# Mutating a nanobody against a Mycoplasmopsis ABM domain

The target is an ABM domain-containing protein from Mycoplasmopsis, possibly one domain of a longer chain.

Target sequence: MIYAIFRKVKIKLESKSIFEKTVSLWIDEVKKEEYNLSFDGYWVNDNTFIFMERWSTLEKYKKFAKKEEVILQWKSLAKYFSEEIKTYEGNTIC

The site is mostly helical, combining hydrophobic residues (Leu25, Trp26, Val30, Phe64, Leu72), glutamates (Glu29, Glu33, Glu68, Glu69) and lysines (Lys32, Lys75, Lys79).

Starting nanobody: QVQLQESGGGLVQAGGSLRLSCAASGNFLGYLLVGWYRQAPGKEREFVAAIGFNYFKHYADSVKGRFTISRDNAKNTVYLQMNSLKPEDTAVYYCASSIRLYWGQGTQVTVSS

Here is the predicted structure of the unmutated complex.
């Protein structure tokens, strides 16, 4: 079993370009974590962006996610969001 | 690949001011959060302030209202303006970026009473 996180965000239209550049660097940084198995981001329409993360375990993900720097980076990214982030997460069954 | 250089430290009397600079080579400061941290002798390194490319700012409670973080993206530089300095602000100050915490060499700030 691995731990999966899915996030759906709506991005302010005027911030789309800078958000894409910023999130690409963020994804690259997170992918360097030993227990991160994957991190992908993609557009599903003009303003809706999906994050998909996979981590070896819930405990490894939580240890990373509790880091002050990680929390602040998400708060910084949230300035580009037009709506509240939607997050779904859990252990995989396969 | 990432080179961060802190400068602007020194000796100052309590109530005085200093301005720290963190210069980066290349595009490292472009789109990620950059922060200042400090470490006093015998203490753990602690967060001071951070600024994002979108000018998101966050401060530790101990420095709120006294310190101001800013950035000049054209110069690839982040600044920490420190006012109303106290002896407990004495520490080596480091700038760092992202979760990788690429650290500079640090700059000493000493506040005499």
């Amino acid at each position: 079993m691995i731990y999966a996180i899915f996030r759906k965000v709506k991005i302010k239209l005027e911030s789309k370009s800078i958000f894409e550049k910023t999130v690409s660097l963020w994804i690259d940084e997170v992918k360097k974590e030993e227990y991160n198995l994957s991190f992908d981001g993609y557009w599903v329409n003009d303003n809706t962006f999906i994050f998909m993360e996979r981590w070896s375990t819930l405990e490894k993900y939580k240890k990373f996610a509790k880091k002050e720097e990680v929390i602040l980076q998400w708060k910084s990214l949230a300035k580009y969001f037009s709506e509240e982030i939607k997050t779904y997460e859990g252990n995989t069954i396969c | 690949q990432v080179q961060l250089q802190e400068s602007g430290g020194g000796l100052v009397q309590a109530g005085g001011s200093l301005r720290l600079s963190c210069a980066a080579s290349g595009n490292f400061l472009g789109y990620l959060l950059v922060g200042w941290y400090r470490q006093a002798p015998g203490k753990e390194r602690e967060f001071v302030a951070a600024i994002g490319f979108n000018y998101f700012k966050h401060y530790a409670d101990s420095v709120k209202g006294r310190f101001t973080i800013s950035r000049d993206n054209a110069k690839n530089t982040v600044y920490l303006q420190m006012n109303s300095l106290k002896p407990e602000d004495t520490a080596v100050y480091y700038c760092a970026s992202s979760i990788r915490l690429y650290w500079g060499q640090g700059t000493q700030v000493t506040v005499s009473s």

Numbering runs sequentially along each chain rather than by an antibody scheme. All structures and binding effects here are computed, not measured. Each mutant is built on the running best and compared with it, and mutated residues always belong to the nanobody.

## 1. Leu32Asn + Leu33Ile + Leu101Val

In CDR1, Leu32 rests on target Leu25 and Trp26, while Leu33 touches Leu72 and makes a backbone hydrogen bond to Gln73. CDR3's Leu101 meets Glu69.

The combination is predicted to be severely damaging, with no reliable binding pose. Polar asparagine may suit the hydrophobic patch poorly.

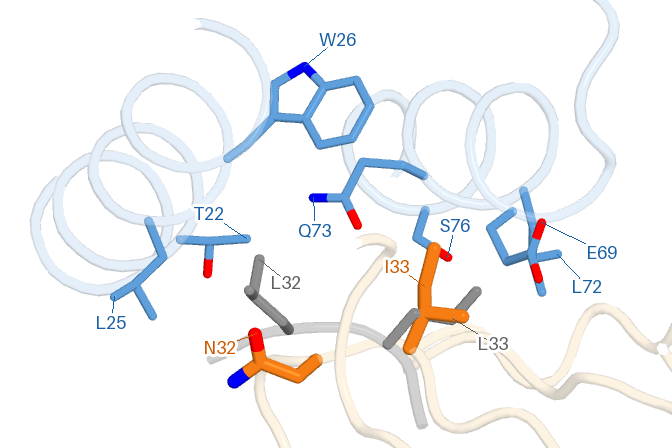
Leu32Asn and Leu33Ile near target Leu25, Trp26 and Leu72, with old side chains gray, new ones orange and target residues blue. In every panel, a dashed line is a polar contact in that particular model; the text goes by what most predictions agree on, which may be fewer bonds.

## 2. Leu32Ala + Leu33Tyr

The same CDR1 leucines change, one shrinking beside target Trp26, the other growing beside Leu72.

This pair is predicted to be highly damaging, and its placement is uncertain. Tyrosine may be too bulky here.

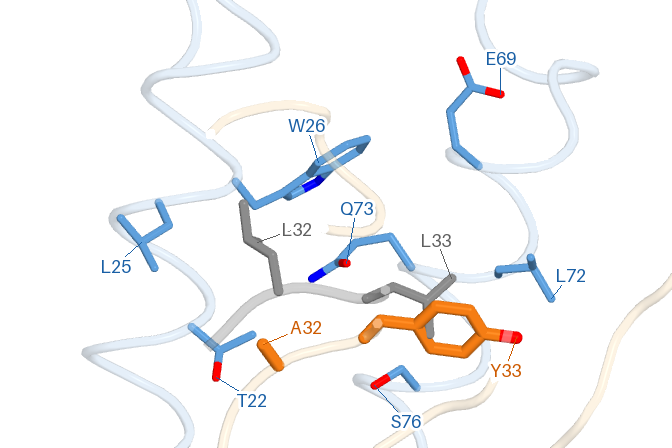
Leu32Ala and Leu33Tyr near target Trp26, Leu72 and Gln73.

## 3. Phe56Asp + Leu101His

CDR2's Phe56 lies against target Leu72, Lys75, Ser76 and Lys79, and Leu101 touches Glu69.

The prediction is damaging, with no trustworthy pose. Aspartate probably cannot replace the ring's broad contact with leucine and the lysines' hydrocarbon stems.

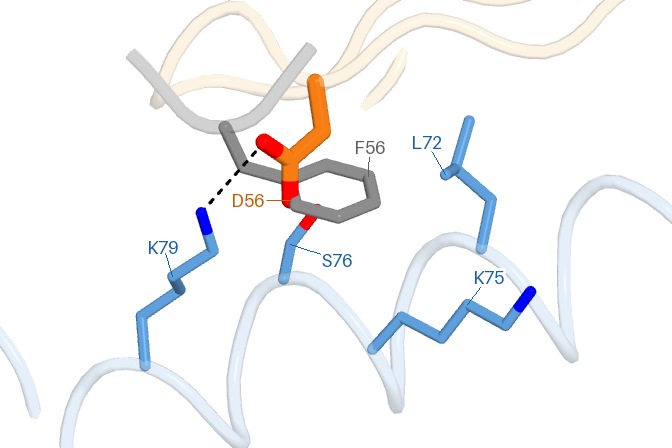
Phe56Asp beside target Leu72, Lys75, Ser76 and Lys79.

## 4. Asn54Leu + His58Trp + Ser98Phe

In CDR2, Asn54 hydrogen-bonds to target Ser76 and His58 touches Leu72. CDR3's Ser98 hydrogen-bonds to Glu29.

Together these are predicted to be severely damaging, and no dependable complex emerges. Lost hydrogen bonds and added bulk are both plausible causes.

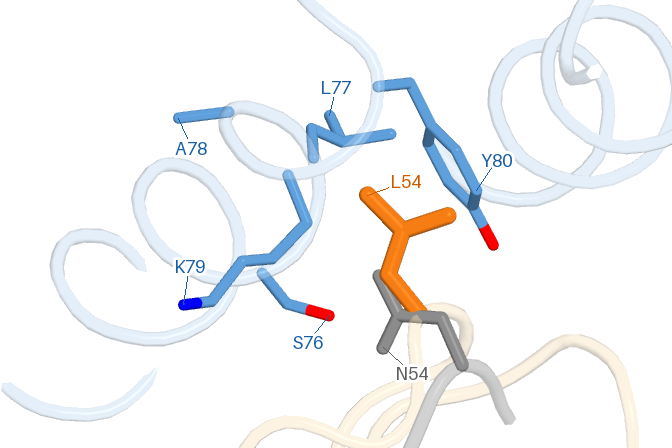
Asn54Leu near target Ser76 and Tyr80, laid onto the earlier design's pose.

## 5. Phe28Leu + Leu101Arg

CDR1's Phe28 has no steady target contact, and Leu101 sits against acidic Glu69.

The pair is predicted to be advantageous and becomes the running best. Arg101 forms salt bridges with target Glu29 and Glu33 and hydrogen-bonds to Glu29's backbone, despite nearby positive Lys32. The nanobody's Arg100 switches its salt bridge from Glu33 to Glu69. Leu28 stays off the target, so better charge matching is the likely explanation.

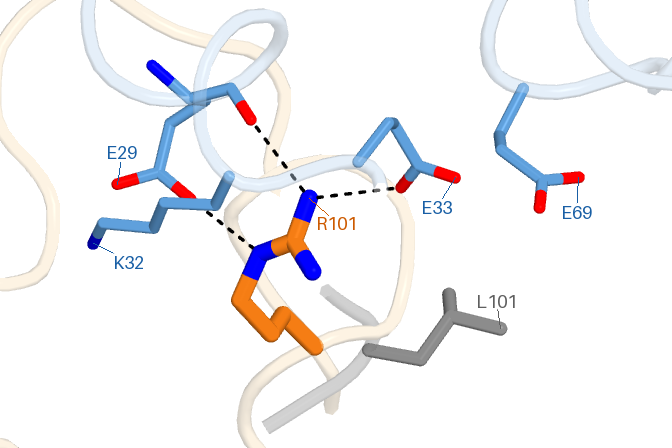
Leu101Arg among target Glu29, Lys32, Glu33 and Glu69.

## 6. Leu32Ala + Phe53Met + Ile99Val

Leu32 now touches target Leu25, Trp26, Glu29 and Gln73. CDR2's Phe53 meets Ile18, and CDR3's Ile99 sits against Trp26, Phe64 and Glu69.

This set is predicted to be damaging. Val99 keeps those neighbors and Met53 moves to Lys21, but Ala32 only grazes the target, and the nanobody's Tyr31 loses Ile18, Lys21 and Thr22. Looser CDR1 packing may be responsible.

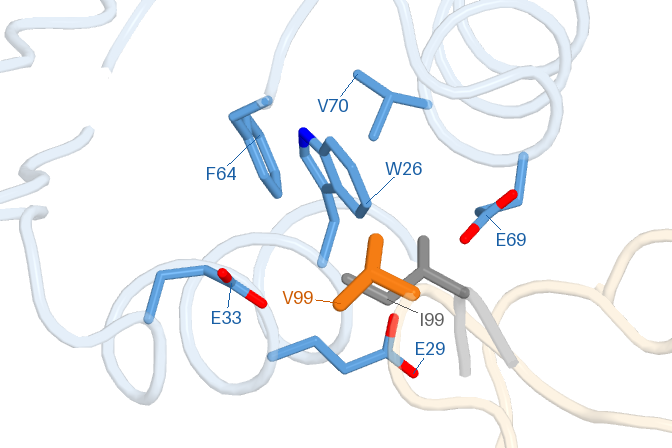
Ile99Val near target Trp26, Phe64 and Glu69.

## 7. Leu32Ala + Phe56Tyr

Leu32, beside target Leu25 and Trp26, is shortened, while Phe56, along Leu72 and Lys75, gains a hydroxyl.

The predicted effect is severely damaging. With no credible pose, contacts cannot explain why.

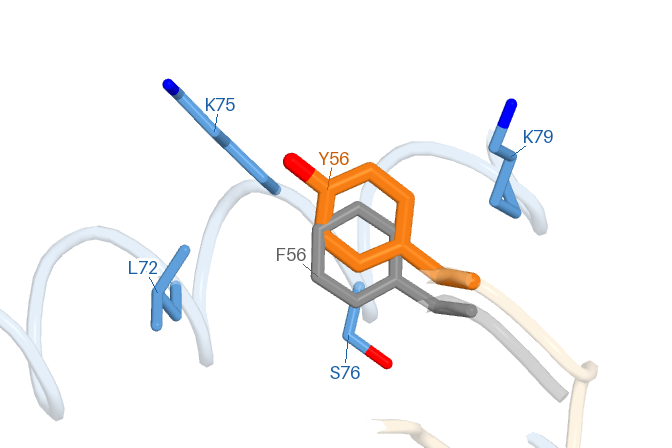
Phe56Tyr beside target Leu72, Lys75, Ser76 and Lys79.

## 8. Leu32Pro + Asn54Glu + Arg101Thr

These replace Leu32 on target Trp26, Asn54 with its bonds to Ser76, and Arg101 with its bridges to Glu29 and Glu33.

The mutant is predicted to be highly damaging and has no convincing pose. Threonine cannot form those salt bridges, and proline may distort CDR1.

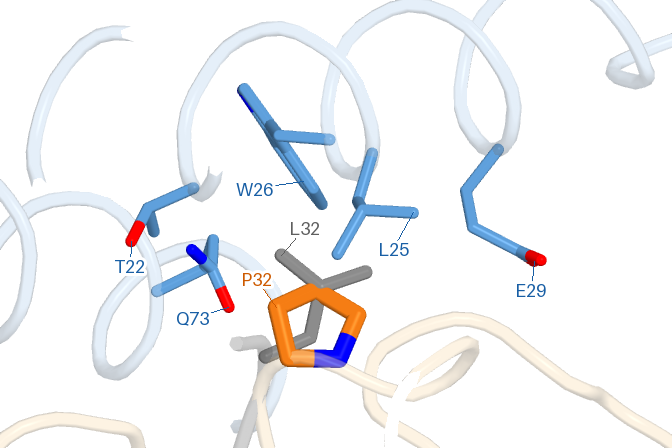
Leu32Pro near target Leu25, Trp26 and Glu29.

## 9. Phe53Leu + Ile99Lys

Phe53 touches target Ile18, and Ile99 nestles against Trp26 and Phe64.

A severely damaging effect is predicted, with no reliable docking arrangement. Despite the glutamates nearby, putting a charge against these aromatic rings is probably costly.

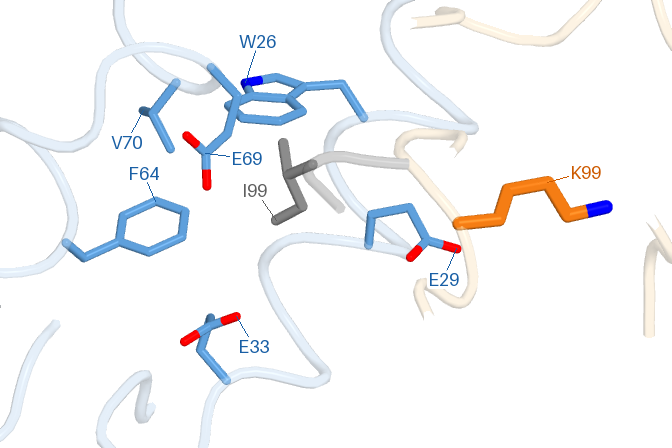
Ile99Lys near target Trp26 and Phe64, laid onto the earlier design's pose.

## 10. Phe56Tyr + His58Gly + Ile99Leu

Phe56 and His58 both contact target Leu72, while Ile99 meets Trp26, Phe64 and Glu69.

This combination is predicted to be advantageous and is carried forward. Tyr56 preserves the ring's contacts, Gly58 scarcely reaches Leu72, and Leu99 lies against Trp26, Glu29 and Phe64. The nanobody's Tyr37 and Asn54 gain hydrogen bonds to Glu69 and Tyr80, respectively, while Leu33 loses its bond to Gln73. The interface may have settled into a better fit, though no single mutation can be credited.

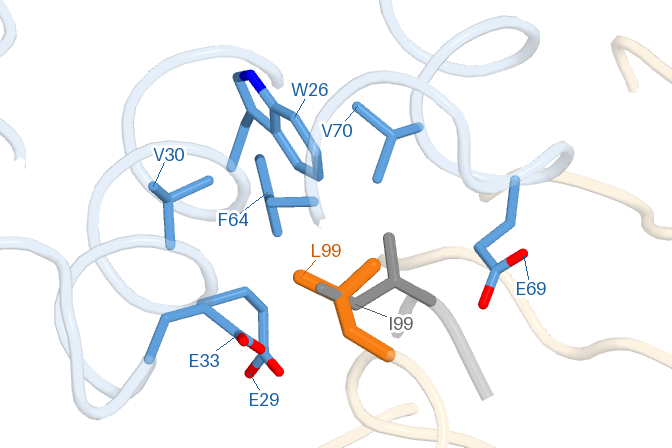
Ile99Leu near target Trp26, Glu29 and Phe64.

## 11. Leu32Ala + Phe53Val

At this stage Leu32 touches target Leu25 and Glu29, and Phe53 covers Ile18, Lys21 and Thr22.

Shrinking both is predicted to be advantageous, giving a new running best. Ala32 contacts Leu25 and Trp26 and makes a backbone hydrogen bond to Glu29, while Val53 moves onto Leu25. Glu29 loses its bond to the nanobody's Ser98 and its bridge to Arg101. Smaller side chains may let the loops approach the helix more closely. Since Leu32Ala also appears in mutants 2, 6 and 7, its value seems to depend on its surroundings.

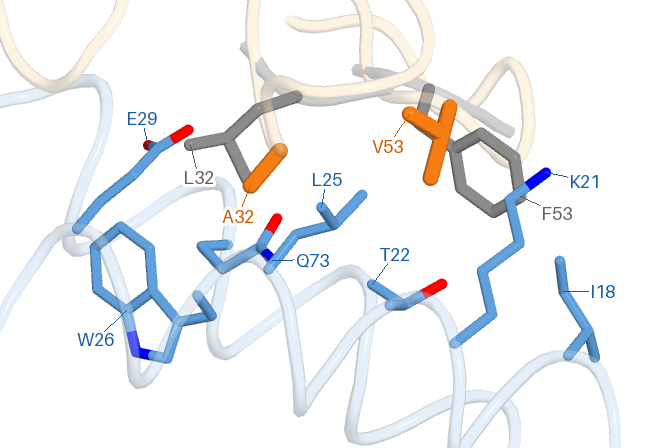
Leu32Ala and Phe53Val near target Ile18, Leu25, Trp26 and Glu29.

## 12. Tyr31Val + Tyr56Asp

CDR1's Tyr31 only brushes target Leu25 and Glu29, whereas Tyr56 spans Leu72, Lys75, Ser76 and Lys79.

The pair is predicted to be severely damaging. Asp56 bridges to Lys79 and hydrogen-bonds to Ser76 but abandons Leu72 and Lys75, and Ala32 loses its backbone bond. A new salt bridge apparently does not repay the lost aromatic packing.

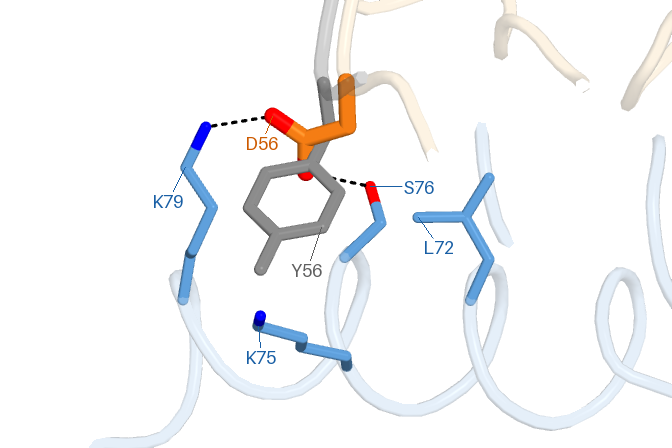
Tyr56Asp beside target Leu72, Lys75, Ser76 and Lys79.

## 13. Gly30Arg + Asn54Gly + Leu99Ile

CDR1's Gly30 skims target Leu25 and Glu29, and Asn54 hydrogen-bonds to Ser76 and Tyr80. Leu99 contacts Trp26, Glu29, Val30 and Phe64.

Here the prediction is highly damaging, without a dependable pose. Isoleucine fitted position 99 earlier, so suspicion falls more on the added arginine or the lost asparagine bonds.

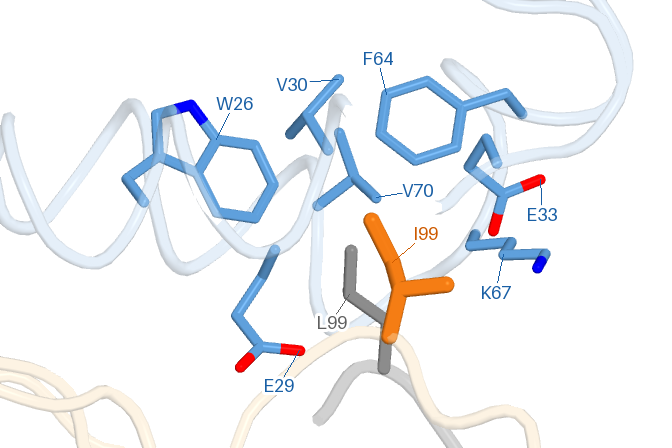
Leu99Ile near target Trp26, Val30 and Phe64.

## 14. Tyr31Ser + Arg100Tyr

Tyr31 is at the fringe of the interface, while CDR3's Arg100 bridges to target Glu68 and Glu69.

These mutations are predicted to be severely damaging. Ser31 hardly touches the target, and Tyr100 contacts Lys67 and hydrogen-bonds to Glu69. A neutral ring probably cannot substitute for positive charge beside the glutamates.

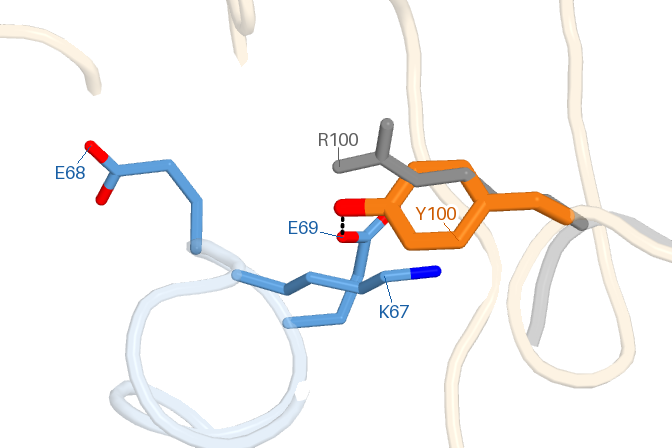
Arg100Tyr beside target Lys67, Glu68 and Glu69.

## 15. Tyr31Ile + Gly52Ala + Lys57Thr

Tyr31 grazes target Leu25 and Glu29. In CDR2, Gly52 has no steady contact and Lys57 just reaches Leu72.

The trio is predicted to be advantageous and becomes the running best. The new side chains all remain peripheral, but Ala32 gains packing with Glu29, Leu33 trades Gln73 for Leu72, and Leu99 reaches Glu33. The benefit may be indirect, through loop shape.

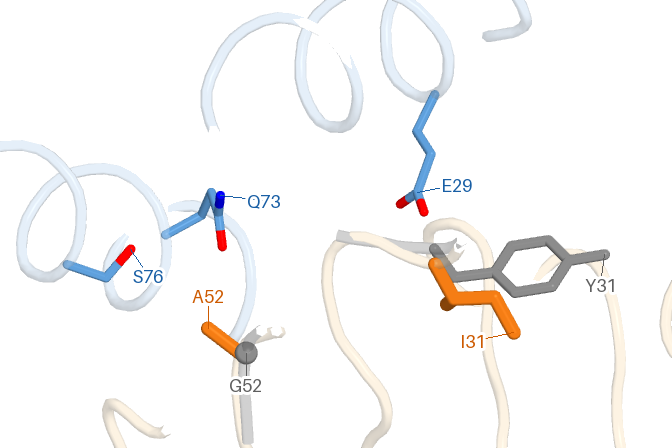
Tyr31Ile and Gly52Ala near target Glu29, Gln73 and Ser76.

## 16. Thr57Ala + Gly58Met + Arg100Trp

Thr57 and Gly58 lightly touch target Leu72, and Arg100 pairs with Glu68 and Glu69.

The result is predicted to be severely damaging. Met58 reaches Leu72 and Trp100 hydrogen-bonds to Glu69, but the salt bridges disappear, and Ala32 and Leu33 lose packing. As in mutant 14, removing the charge is a likely contributor.

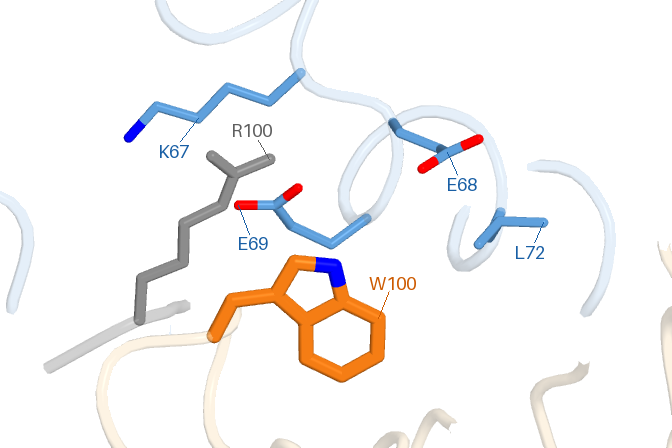
Arg100Trp near target Lys67, Glu68 and Glu69.

## What the predictions favor

The overall best is mutant 15, which also carries the mutations of mutants 5, 10 and 11. It is predicted to be far better than the start, with a confidently modelled interface.

Final nanobody: QVQLQESGGGLVQAGGSLRLSCAASGNLLGIALVGWYRQAPGKEREFVAAIAVNYYTGYADSVKGRFTISRDNAKNTVYLQMNSLKPEDTAVYYCASSLRRYWGQGTQVTVSS

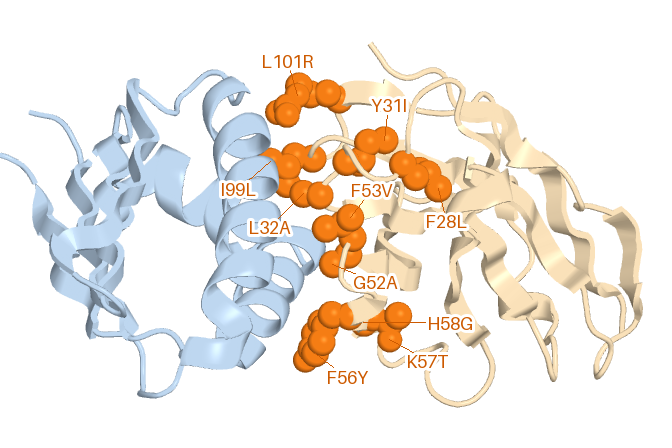
The final complex, with the target pale blue, the nanobody pale orange and side chains that differ from the start as orange spheres.

Because mutations came in groups, individual preferences are inferences. The predictions favor an aliphatic residue at nanobody position 99, against target Trp26, Val30 and Phe64, and an aromatic ring at 56, along Leu72, Lys75 and Lys79. Arginines at 100 and 101 match Glu68, Glu69 and Glu33.

Around these, Ala32 and Val53 suit Leu25 when introduced together, and Leu33 covers Leu72. Asn54 hydrogen-bonds to Tyr80, while framework Tyr37 and Phe47 engage Glu69 and Glu68.

The predictions argue against lysine at 99, aspartate at 56, neutral rings at 100, bulky replacements at 58 and giving up Asn54. Above all, they disfavor trading hydrophobic packing for a nearby charge.